# Side-chain swaps in a minibinder against an MBL fold metallo-hydrolase

The target was an MBL fold metallo-hydrolase from Syntrophomonadaceae, possibly one domain of a larger protein. The site was a largely helical surface with adjoining loops.

Target sequence: MKEKCGADQETSSFRIHEIDAYISTILLIEYEKGLLLFDSGCINDVRRIEDYCRRTLKCSPEAIKLIVVSHMHPDHAGGAAELRRKYGIPIAAHTEADRWYAGPGGALQHKLDCYMASTVAYRNRRRLERILFHRYIYPDYLLEEGRVLPFFPDWMVLNVPGHTLHDLAFFHPEERIVYIADLICDVKSKNQLPLPILFPGQMRSSYDKLASLEAHTILRSHGKTIHTNDSEQLFTSMKALLDHPATSFVKRVHRMSIYSPEICRYYRSSSNKG

Starting binder: MTKEEKKKIVDKAVEKAMKEAKEILKKRGVPEDLKEYKEMMKEIVDEMEKAGLSVTSMVGIIEMPPAFLKYMAEN

The predicted pose of the binder on its target:
């Protein structure tokens, strides 16, 4: 079967694959010219990506032309450096991605985030696997708001901070598809905020930005793809969740999530603008 | 507080956290290989010391992982 996305052969013809990763869904976009990988899972998801390429697509992982990392959490960035090391695949990420886990506070945050990722695996009834990964990915391409992805110019980069400061979404204007990573998580069959929300004001603005895209297909890392003719209503409902009082559990997660040096820099910079 | 007294308090907190985590994982039928959890806890303690956290803060963070596992098991 050659036709996968519709009738328009000139703009793009691609097929979207969903890899059931350790604690996330990894999206692999298949073009005739090669593969685009949205996020890389945890460190041991390298094997799951390899198996998918070899067994399902009948190709080498070298066919992956770009790894795009939406943010530095272990279940997104975890496999990127290993895939590059093994197959020479370049990594694209936010210009500030490698600052998130920098310094002593960042190193602490990195280990705490790895631990929290393992508890998600436990909730999902998965066996414990190695999650620790190298806390820097050294992107080959630095991604900025409004630019397009290297090698795949049909995808536009959007800054969508709130969960972290360096969260990215990727929008395909022609097909009206957006990959939002963690901005909407499925927890017990309900749309939920990611944990943590470190920058709620920025998260509101990010949801407004996503609503304005009028995307019909919303790809995400934690839950099924959302198909909607009213993405504005969807993202408005997510903004409403930001107004709910935090439970004691959410507050405890937040307290484990404040050690990145970028958090202090952000609030000092915002305060000084007064 | 002396450096040795701080170490004793932290070590006891780690031992307690490891026991609680083992119990939680065993009740859920998860394999008892705690190697990854032990490695992460050791790294967390090392980074807290490098970051200069007080004993109270270190104990609070050490106790959070078992509480987090318990919460996830119940919800």
């Amino acid at each position: 079967m050659k036709e996968k996305c519709g009738a328009d052969q000139e703009t793009s013809s691609f097929r979207i694959h969903e890899i059931d990763a350790y604690i996330s869904t990894i999206l692999l976009i298949e073009y005739e010219k090669g593969l685009l990988l949205f996020d890389s899972g945890c460190i041991n998801d390298v094997r799951r990506i390899e198996d998918y390429c070899r067994r399902t697509l009948k190709c080498s992982p070298e066919a992956i032309k770009l790894i795009v990392v939406s943010h530095m959490h272990p279940d997104h960035a975890g496999g990127a450096a290993e895939l590059r090391r093994k197959y020479g695949i370049p990594i694209a990420a936010h210009t500030e991605a490698d600052r998130w886990y920098a310094g002593p506070g960042g190193a602490l945050q990195h280990k705490l985030d790895c631990y929290m990722a393992s508890t998600v695996a436990y909730r999902n009834r998965r066996r414990l696997e190695r999650i620790l990964f190298h806390r820097y990915i050294y992107p080959d391409y630095l991604l900025e708001e409004g630019r397009v992805l290297p090698f795949f110019p049909d995808w536009m980069v959007l800054n969508v901070p709130g969960h972290t400061l360096h969260d990215l979404a990727f929008f395909h204007p022609e097909e009206r598809i957006v990959y939002i990573a963690d901005l909407i998580c499925d927890v017990k069959s309900k749309n939920q905020l990611p944990l943590p929300i470190l920058f709620p004001g920025q998260m509101r603005s990010s949801y407004d930005k996503l609503a304005s895209l009028e995307a019909h297909t919303i790809l995400r890392s934690h839950g099924k793809t959302i198909h909607t003719n009213d993405s504005e209503q969807l993202f408005t409902s997510m903004k409403a969740l930001l107004d709910h009082p935090a439970t004691s559990f959410v507050k405890r997660v937040h307290r484990m999530s404040i050690y990145s040096p970028e958090i202090c820099r952000y609030y000092r910079s915002s305060s000084n603008k007064g | 507080m002396t450096k040795e007294e701080k170490k004793k308090i932290v070590d006891k907190a780690v031992e307690k956290a490891m026991k609680e985590a083992k119990e939680i994982l065993k009740k859920r039928g998860v394999p008892e290989d705690l190697k990854e959890y032990k490695e992460m806890m050791k790294e967390i303690v090392d980074e807290m010391e490098k970051a200069g956290l007080s004993v109270t803060s270190m104990v609070g963070i050490i106790e959070m992982p078992p509480a987090f596992l318990k919460y996830m098991a119940e919800n």

The 75-residue binder had three helices, and every residue numbered above 75 below belongs to the target. Helix 1 touched target Y122, helix 2 ran along L108, K111 and Y115, and helix 3 reached from T119 across to F249, M256 and Y259.

Every structure and effect described here came from computational prediction, not from experiment. Each round applied swaps to the template, the best design up to that point.

## 1. I24Q/E36D/A51N/F68M

Predicted binding was weaker with I24Q/E36D/A51N/F68M, and no reliable pose emerged. In the template, I24 (helix 1) and A51 (helix 2) only grazed the target, while E36 (helix 2) touched target R130. F68 (helix 3) lay against M116, T119, F249 and V253, so replacing its ring with a flexible chain may have loosened that patch.

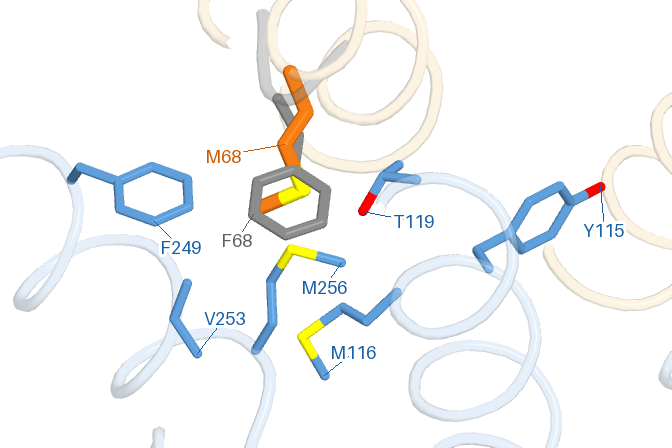
F68M near target M116, T119, F249 and V253, with the old side chain gray, the new one orange and target residues blue. Throughout, dashed lines are the polar contacts of just the one model drawn; only those that persist from model to model count as bonds in the text.

## 2. I61Y/F68L

The helix 3 pair I61Y/F68L came out behind in the prediction, without a dependable pose. I61 had rested against target Y259, where tyrosine added bulk and a hydroxyl. Leucine kept position 68 hydrophobic but shortened its reach. Either swap could have been responsible.

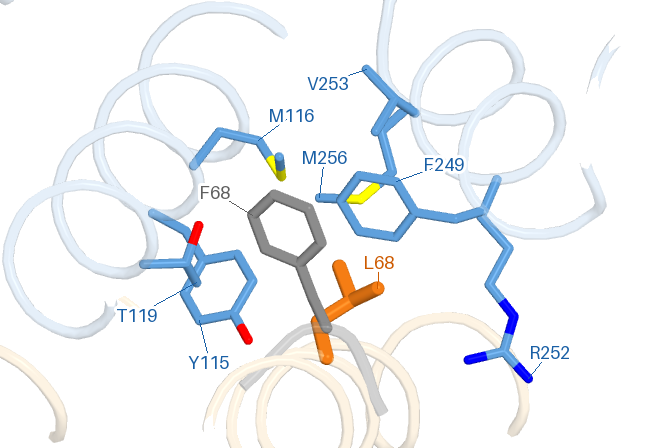
F68L with target M116, T119, F249 and V253.

## 3. E36I/S57E/G60W/F68R

E36I/S57E/G60W/F68R strengthened predicted binding and became the template. I36 extended the contact with target R130 to L128 and E129. On helix 3, S57 and G60 had made no steady contact. E57 now hydrogen-bonded to Y259, while W60 spread across R252, R255 and M256 and formed a backbone hydrogen bond to R252.

R68 gave up V253 but kept the other neighbours of F68, adding hydrogen bonds to T119 and the M116 backbone. Arginine can pack with its stem while its tip donates hydrogen bonds. Together, these gains apparently outweighed losing the E47–K111 salt bridge and the P65–Y115 hydrogen bond.

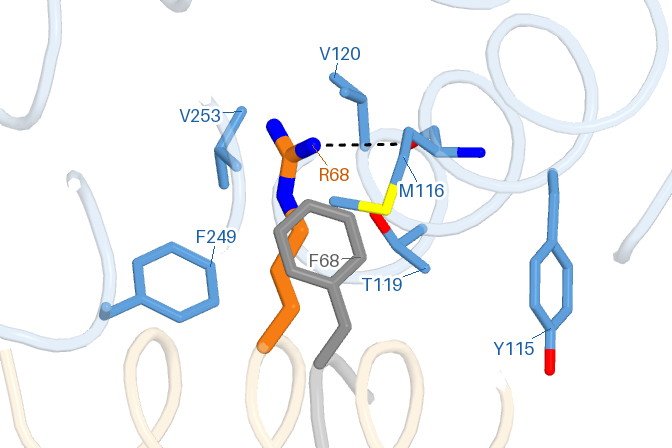
F68R with target M116, T119, F249 and V253.

## 4. L25H/E57Y/E63D/M64Q

With L25H/E57Y/E63D/M64Q, predicted binding was much weaker, and the binder could not be placed confidently. L25 (helix 1) had touched target Y122, E57 had bonded to Y259, and E63 (helix 3) had only brushed R252. Neighbouring M64 had nestled among M116, F249, R252, V253 and M256, a mostly nonpolar setting that probably suited glutamine poorly.

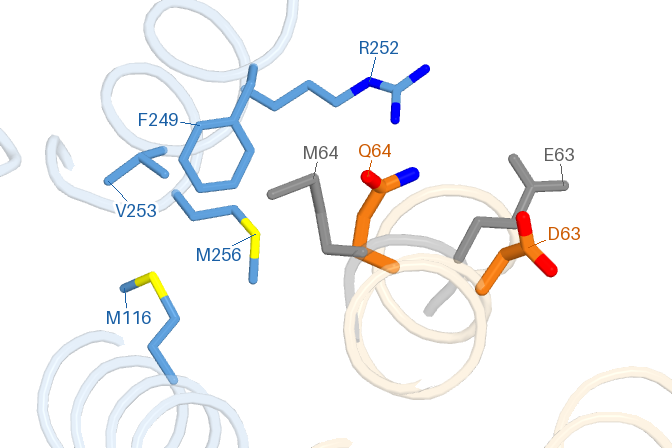
M64Q and E63D near target F249, R252, V253 and M256.

## 5. R28F/W60Y/I61F

R28F/W60Y/I61F fell far behind in the prediction and left the pose uncertain. R28 (helix 1) had contacted target Y122 and formed a backbone hydrogen bond to R125, despite their like charges. Removing that repulsion did not rescue a variant that also shrank the ring over R255 and M256 and enlarged the side chain beside Y259.

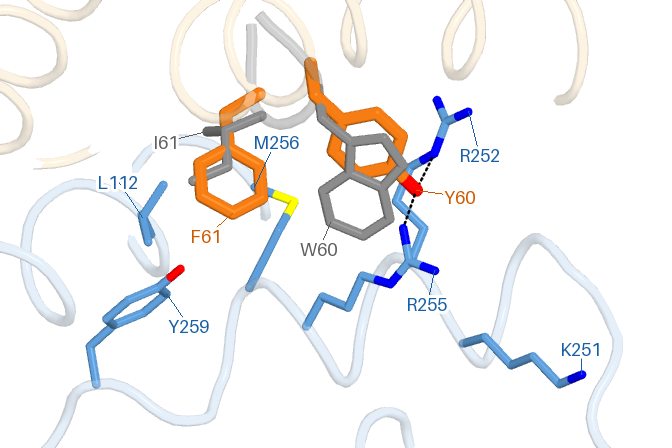
W60Y and I61F near target R252, R255, M256 and Y259.

## 6. L34N/E43R/E57K/M72E

Predicted binding dropped sharply with L34N/E43R/E57K/M72E, and no trustworthy pose remained. L34 and E43 (helix 2) had been marginal contacts, E57 had bonded to target Y259, and M72 (helix 3) had leaned on Y122 and R123. Positive charges at 43 and 57 may have been unwelcome on this lysine- and arginine-rich surface, and glutamate replaced a nonpolar contact at 72.

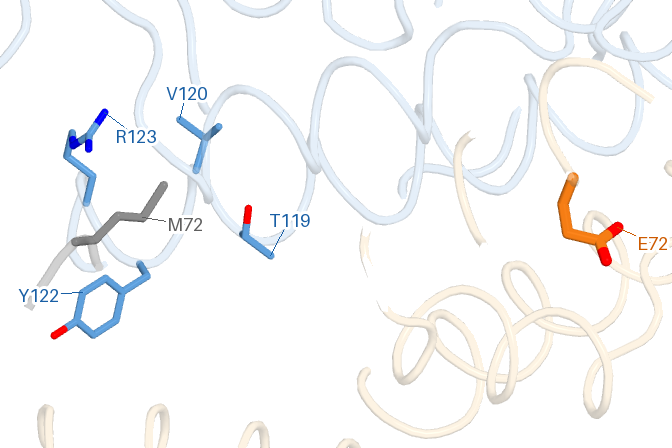
M72E, laid onto the template's pose, near target T119, V120, Y122 and R123.

## 7. I36L/W60T/I61F/R68E

I36L/W60T/I61F/R68E gave weaker predicted binding. L36 kept the same loop contacts, and F61 reached target M256 as well as Y259. However, T60 scarcely reached R255, leaving the broad tryptophan footprint vacant. E68 gained a salt bridge with R252 but lost the hydrogen bonds to M116 and T119. The Y37–Y115 and E57–Y259 contacts also disappeared, so the new salt bridge came amid wider losses.

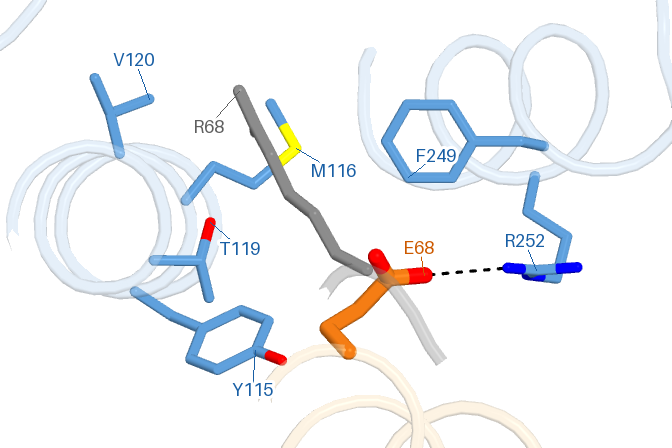
R68E with target M116, T119, F249 and R252.

## 8. L25I/L69T

The variant L25I/L69T came out well behind in the prediction, with no settled pose. Both leucines, from helices 1 and 3, had pressed against target Y122. The replacements branch close to the backbone, and threonine is also smaller and more polar, which may have spoiled the fit around that ring.

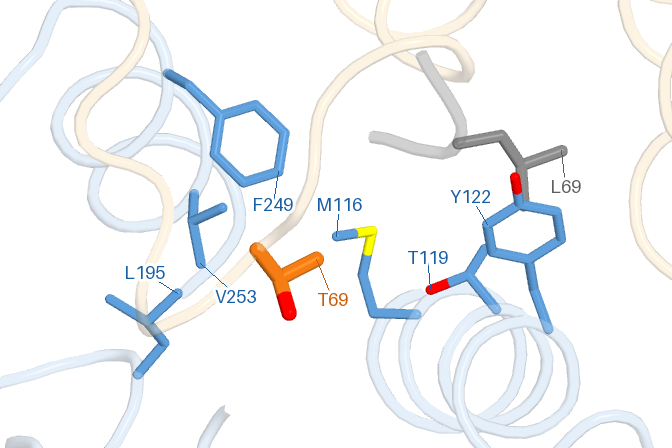
L69T, laid onto the template's pose, near target T119 and Y122.

## 9. Y37F/E43L/E47A

Y37F/E43L/E47A, all on helix 2, made predicted binding much stronger and was carried forward. F37 still met target Y115, and L43, like E43, only skimmed K111 and L132. A47 kept L108 but no longer reached A107 or K111. A51 gained contact with P104 and the P65–Y115 hydrogen bond returned, while M72 left Y122. A less polar helix face may have seated better, although these modest changes did not fully explain so large a gain.

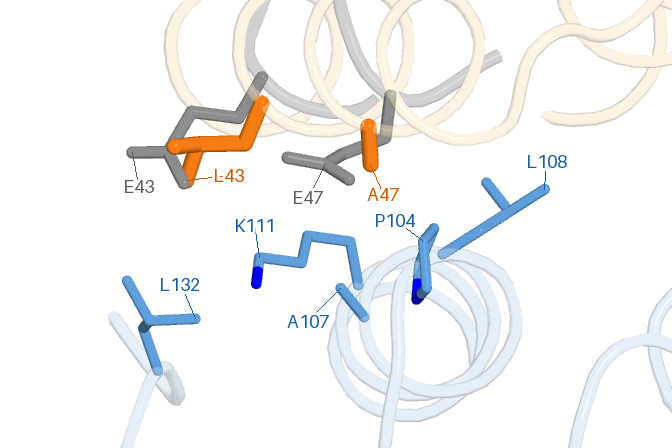
E47A and E43L near target A107, L108, K111 and L132.

## 10. V30A/M40W/A67S/L69D

Under V30A/M40W/A67S/L69D, predicted binding was far weaker and the pose unresolved. V30, in the loop after helix 1, had touched target R127, and A67 (helix 3) had grazed R252. M40 (helix 2) had fitted against K111, C114 and Y115, where tryptophan may have been too bulky. Aspartate at 69 put a charge where leucine had met Y122.

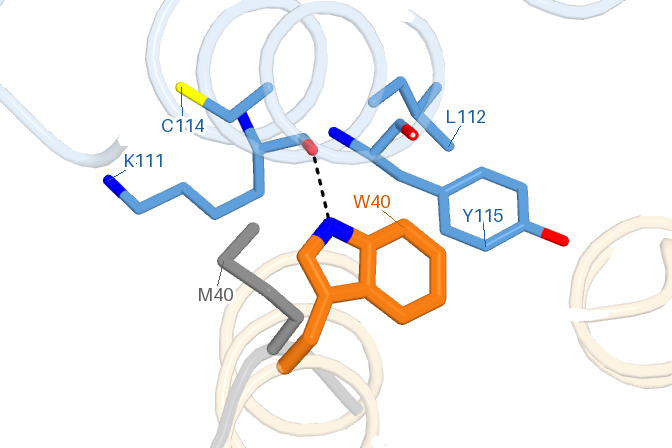
M40W with target K111, C114 and Y115.

## 11. I36M/Y71M

I36M/Y71M finished far behind the template in the prediction. M36 retained target L128 and E129 but lost R130, while M71 (helix 3) still touched F249, now without an aromatic ring. L25 and R28 also lost interactions with Y122, suggesting that the effect spread to helix 1.

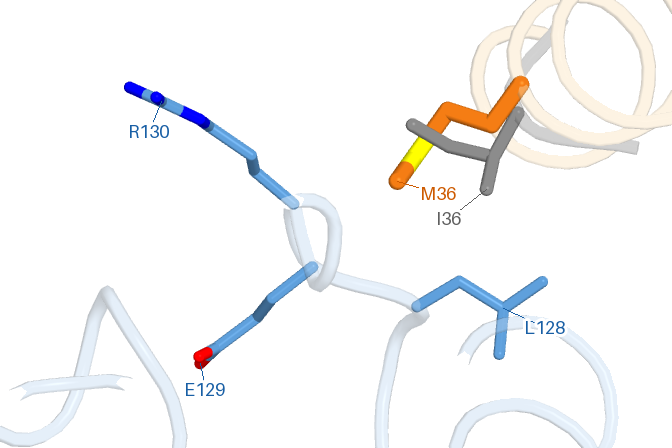
I36M with target L128, E129 and R130.

## 12. W60D/R68E

W60D/R68E greatly weakened predicted binding, and no credible pose was found. W60 had covered target R255 and M256, while R68 had hydrogen-bonded to T119 and the M116 backbone. Acidic residues might seem suited to the nearby arginines, but aspartate offers little packing surface and glutamate cannot donate those bonds. The result agreed with round 7.

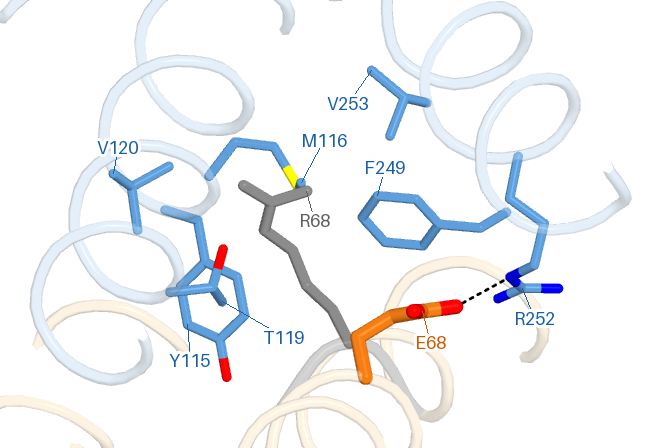
R68E with target Y115, M116, T119 and F249.

## 13. A73M

The single swap A73M came out ahead in the prediction and entered the template. Near the end of helix 3, alanine had hardly reached target Y122, whereas methionine lay against it. The gain belonged to this swap alone, and probably reflected a longer nonpolar chain covering more of the ring.

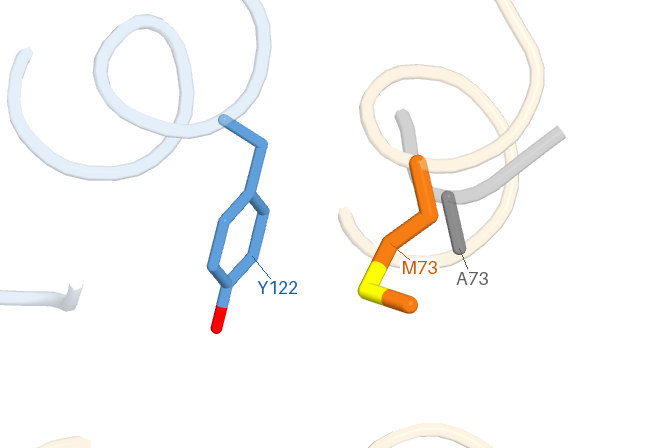
A73M with target Y122.

## 14. L43D/P65M

Predicted binding was stronger with L43D/P65M, which became the template. D43 turned a marginal position into a salt bridge with target R130. M65 kept proline's packing and backbone hydrogen bond with Y115, and may have been better tolerated within helix 3. Nearby, A51 gained L108 and M72 gained F249, while the L25–Y122, M40–K111 and M64–M256 contacts lapsed. The contributions of the two swaps could not be separated.

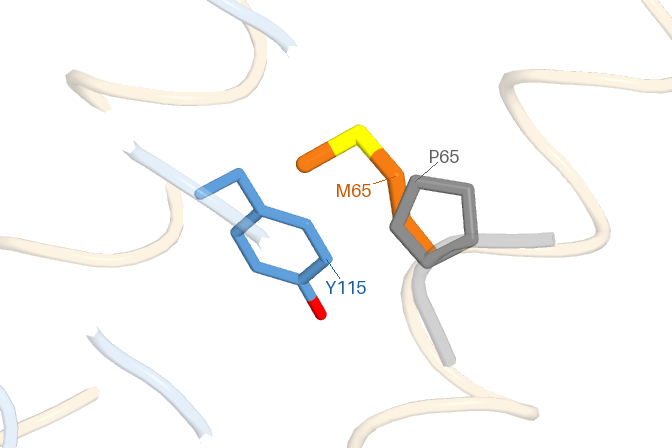
P65M with target Y115.

## 15. E32Q

E32Q left predicted binding essentially unchanged and was not adopted. On helix 2, glutamine still lay against target R127 but could not form glutamate's salt bridge, and R28 lost its hydrogen bond to the Y122 backbone. That salt bridge therefore appeared dispensable.

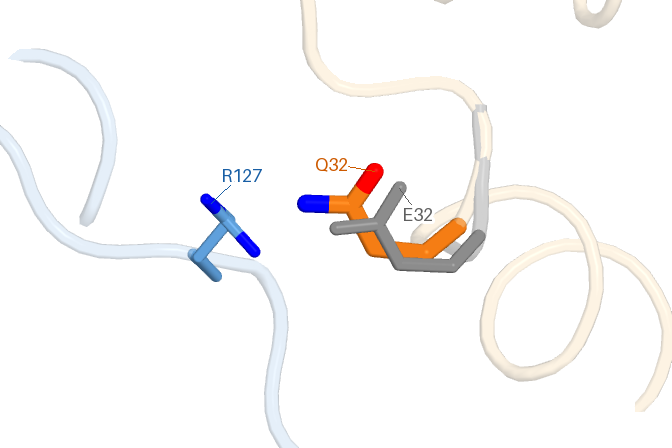
E32Q with target R127.

## 16. E32N/L53Q/R68K

E32N/L53Q/R68K came out about level in the prediction, so the template stayed. N32 lost the salt bridge and nearly all contact with target R127. Q53, in the loop before helix 3, kept L108 but lost Y259. K68 preserved the hydrogen bonds to M116 and T119 and added contact with F249 and V253, suggesting that lysine could fill arginine's role.

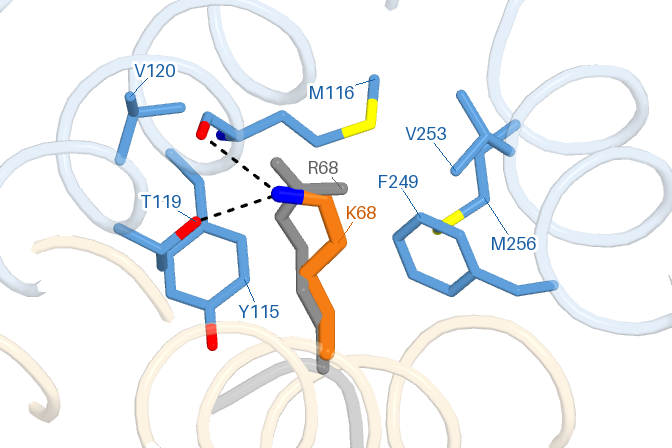
R68K with target M116, T119, F249 and V253.

## The best design and what the target favored

The best design came from round 14 and carried E36I/Y37F/E43D/E47A/S57E/G60W/P65M/F68R/A73M. Its modelled interface was confident, and predicted binding was much stronger than at the start.

Final binder: MTKEEKKKIVDKAVEKAMKEAKEILKKRGVPEDLKIFKEMMKDIVDAMEKAGLSVTEMVWIIEMMPARLKYMMEN

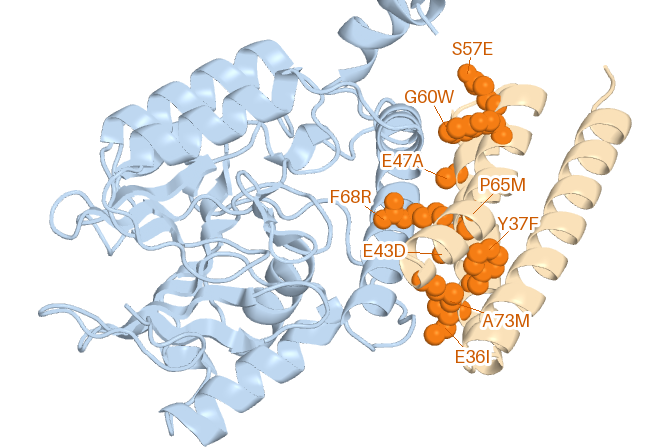
The final complex, with the target pale blue, the binder pale orange and side chains that differ from the start as orange spheres.

On helix 3, the predictions favored tryptophan at 60 over target R252, R255 and M256, and a long, positively charged hydrogen-bond donor at 68 facing M116 and T119. They also favored nonpolar side chains around target Y122, including L69 and M73, while Y71 and M72 met F249.

On helix 2, the favored face was largely nonpolar: I36 against the target loop at L128–R130, F37, M40 and I44 against Y115, and a small A47 by L108. Position 43 did well as leucine or as aspartate paired with R130, whereas the charge at 32 was optional.

The predictions argued against acidic residues at 68, smaller replacements for W60, polar residues at 64 or 69, aromatics at 61 and tryptophan at 40. These cautions all came from combined swaps, so each was less certain than the isolated gain from A73M.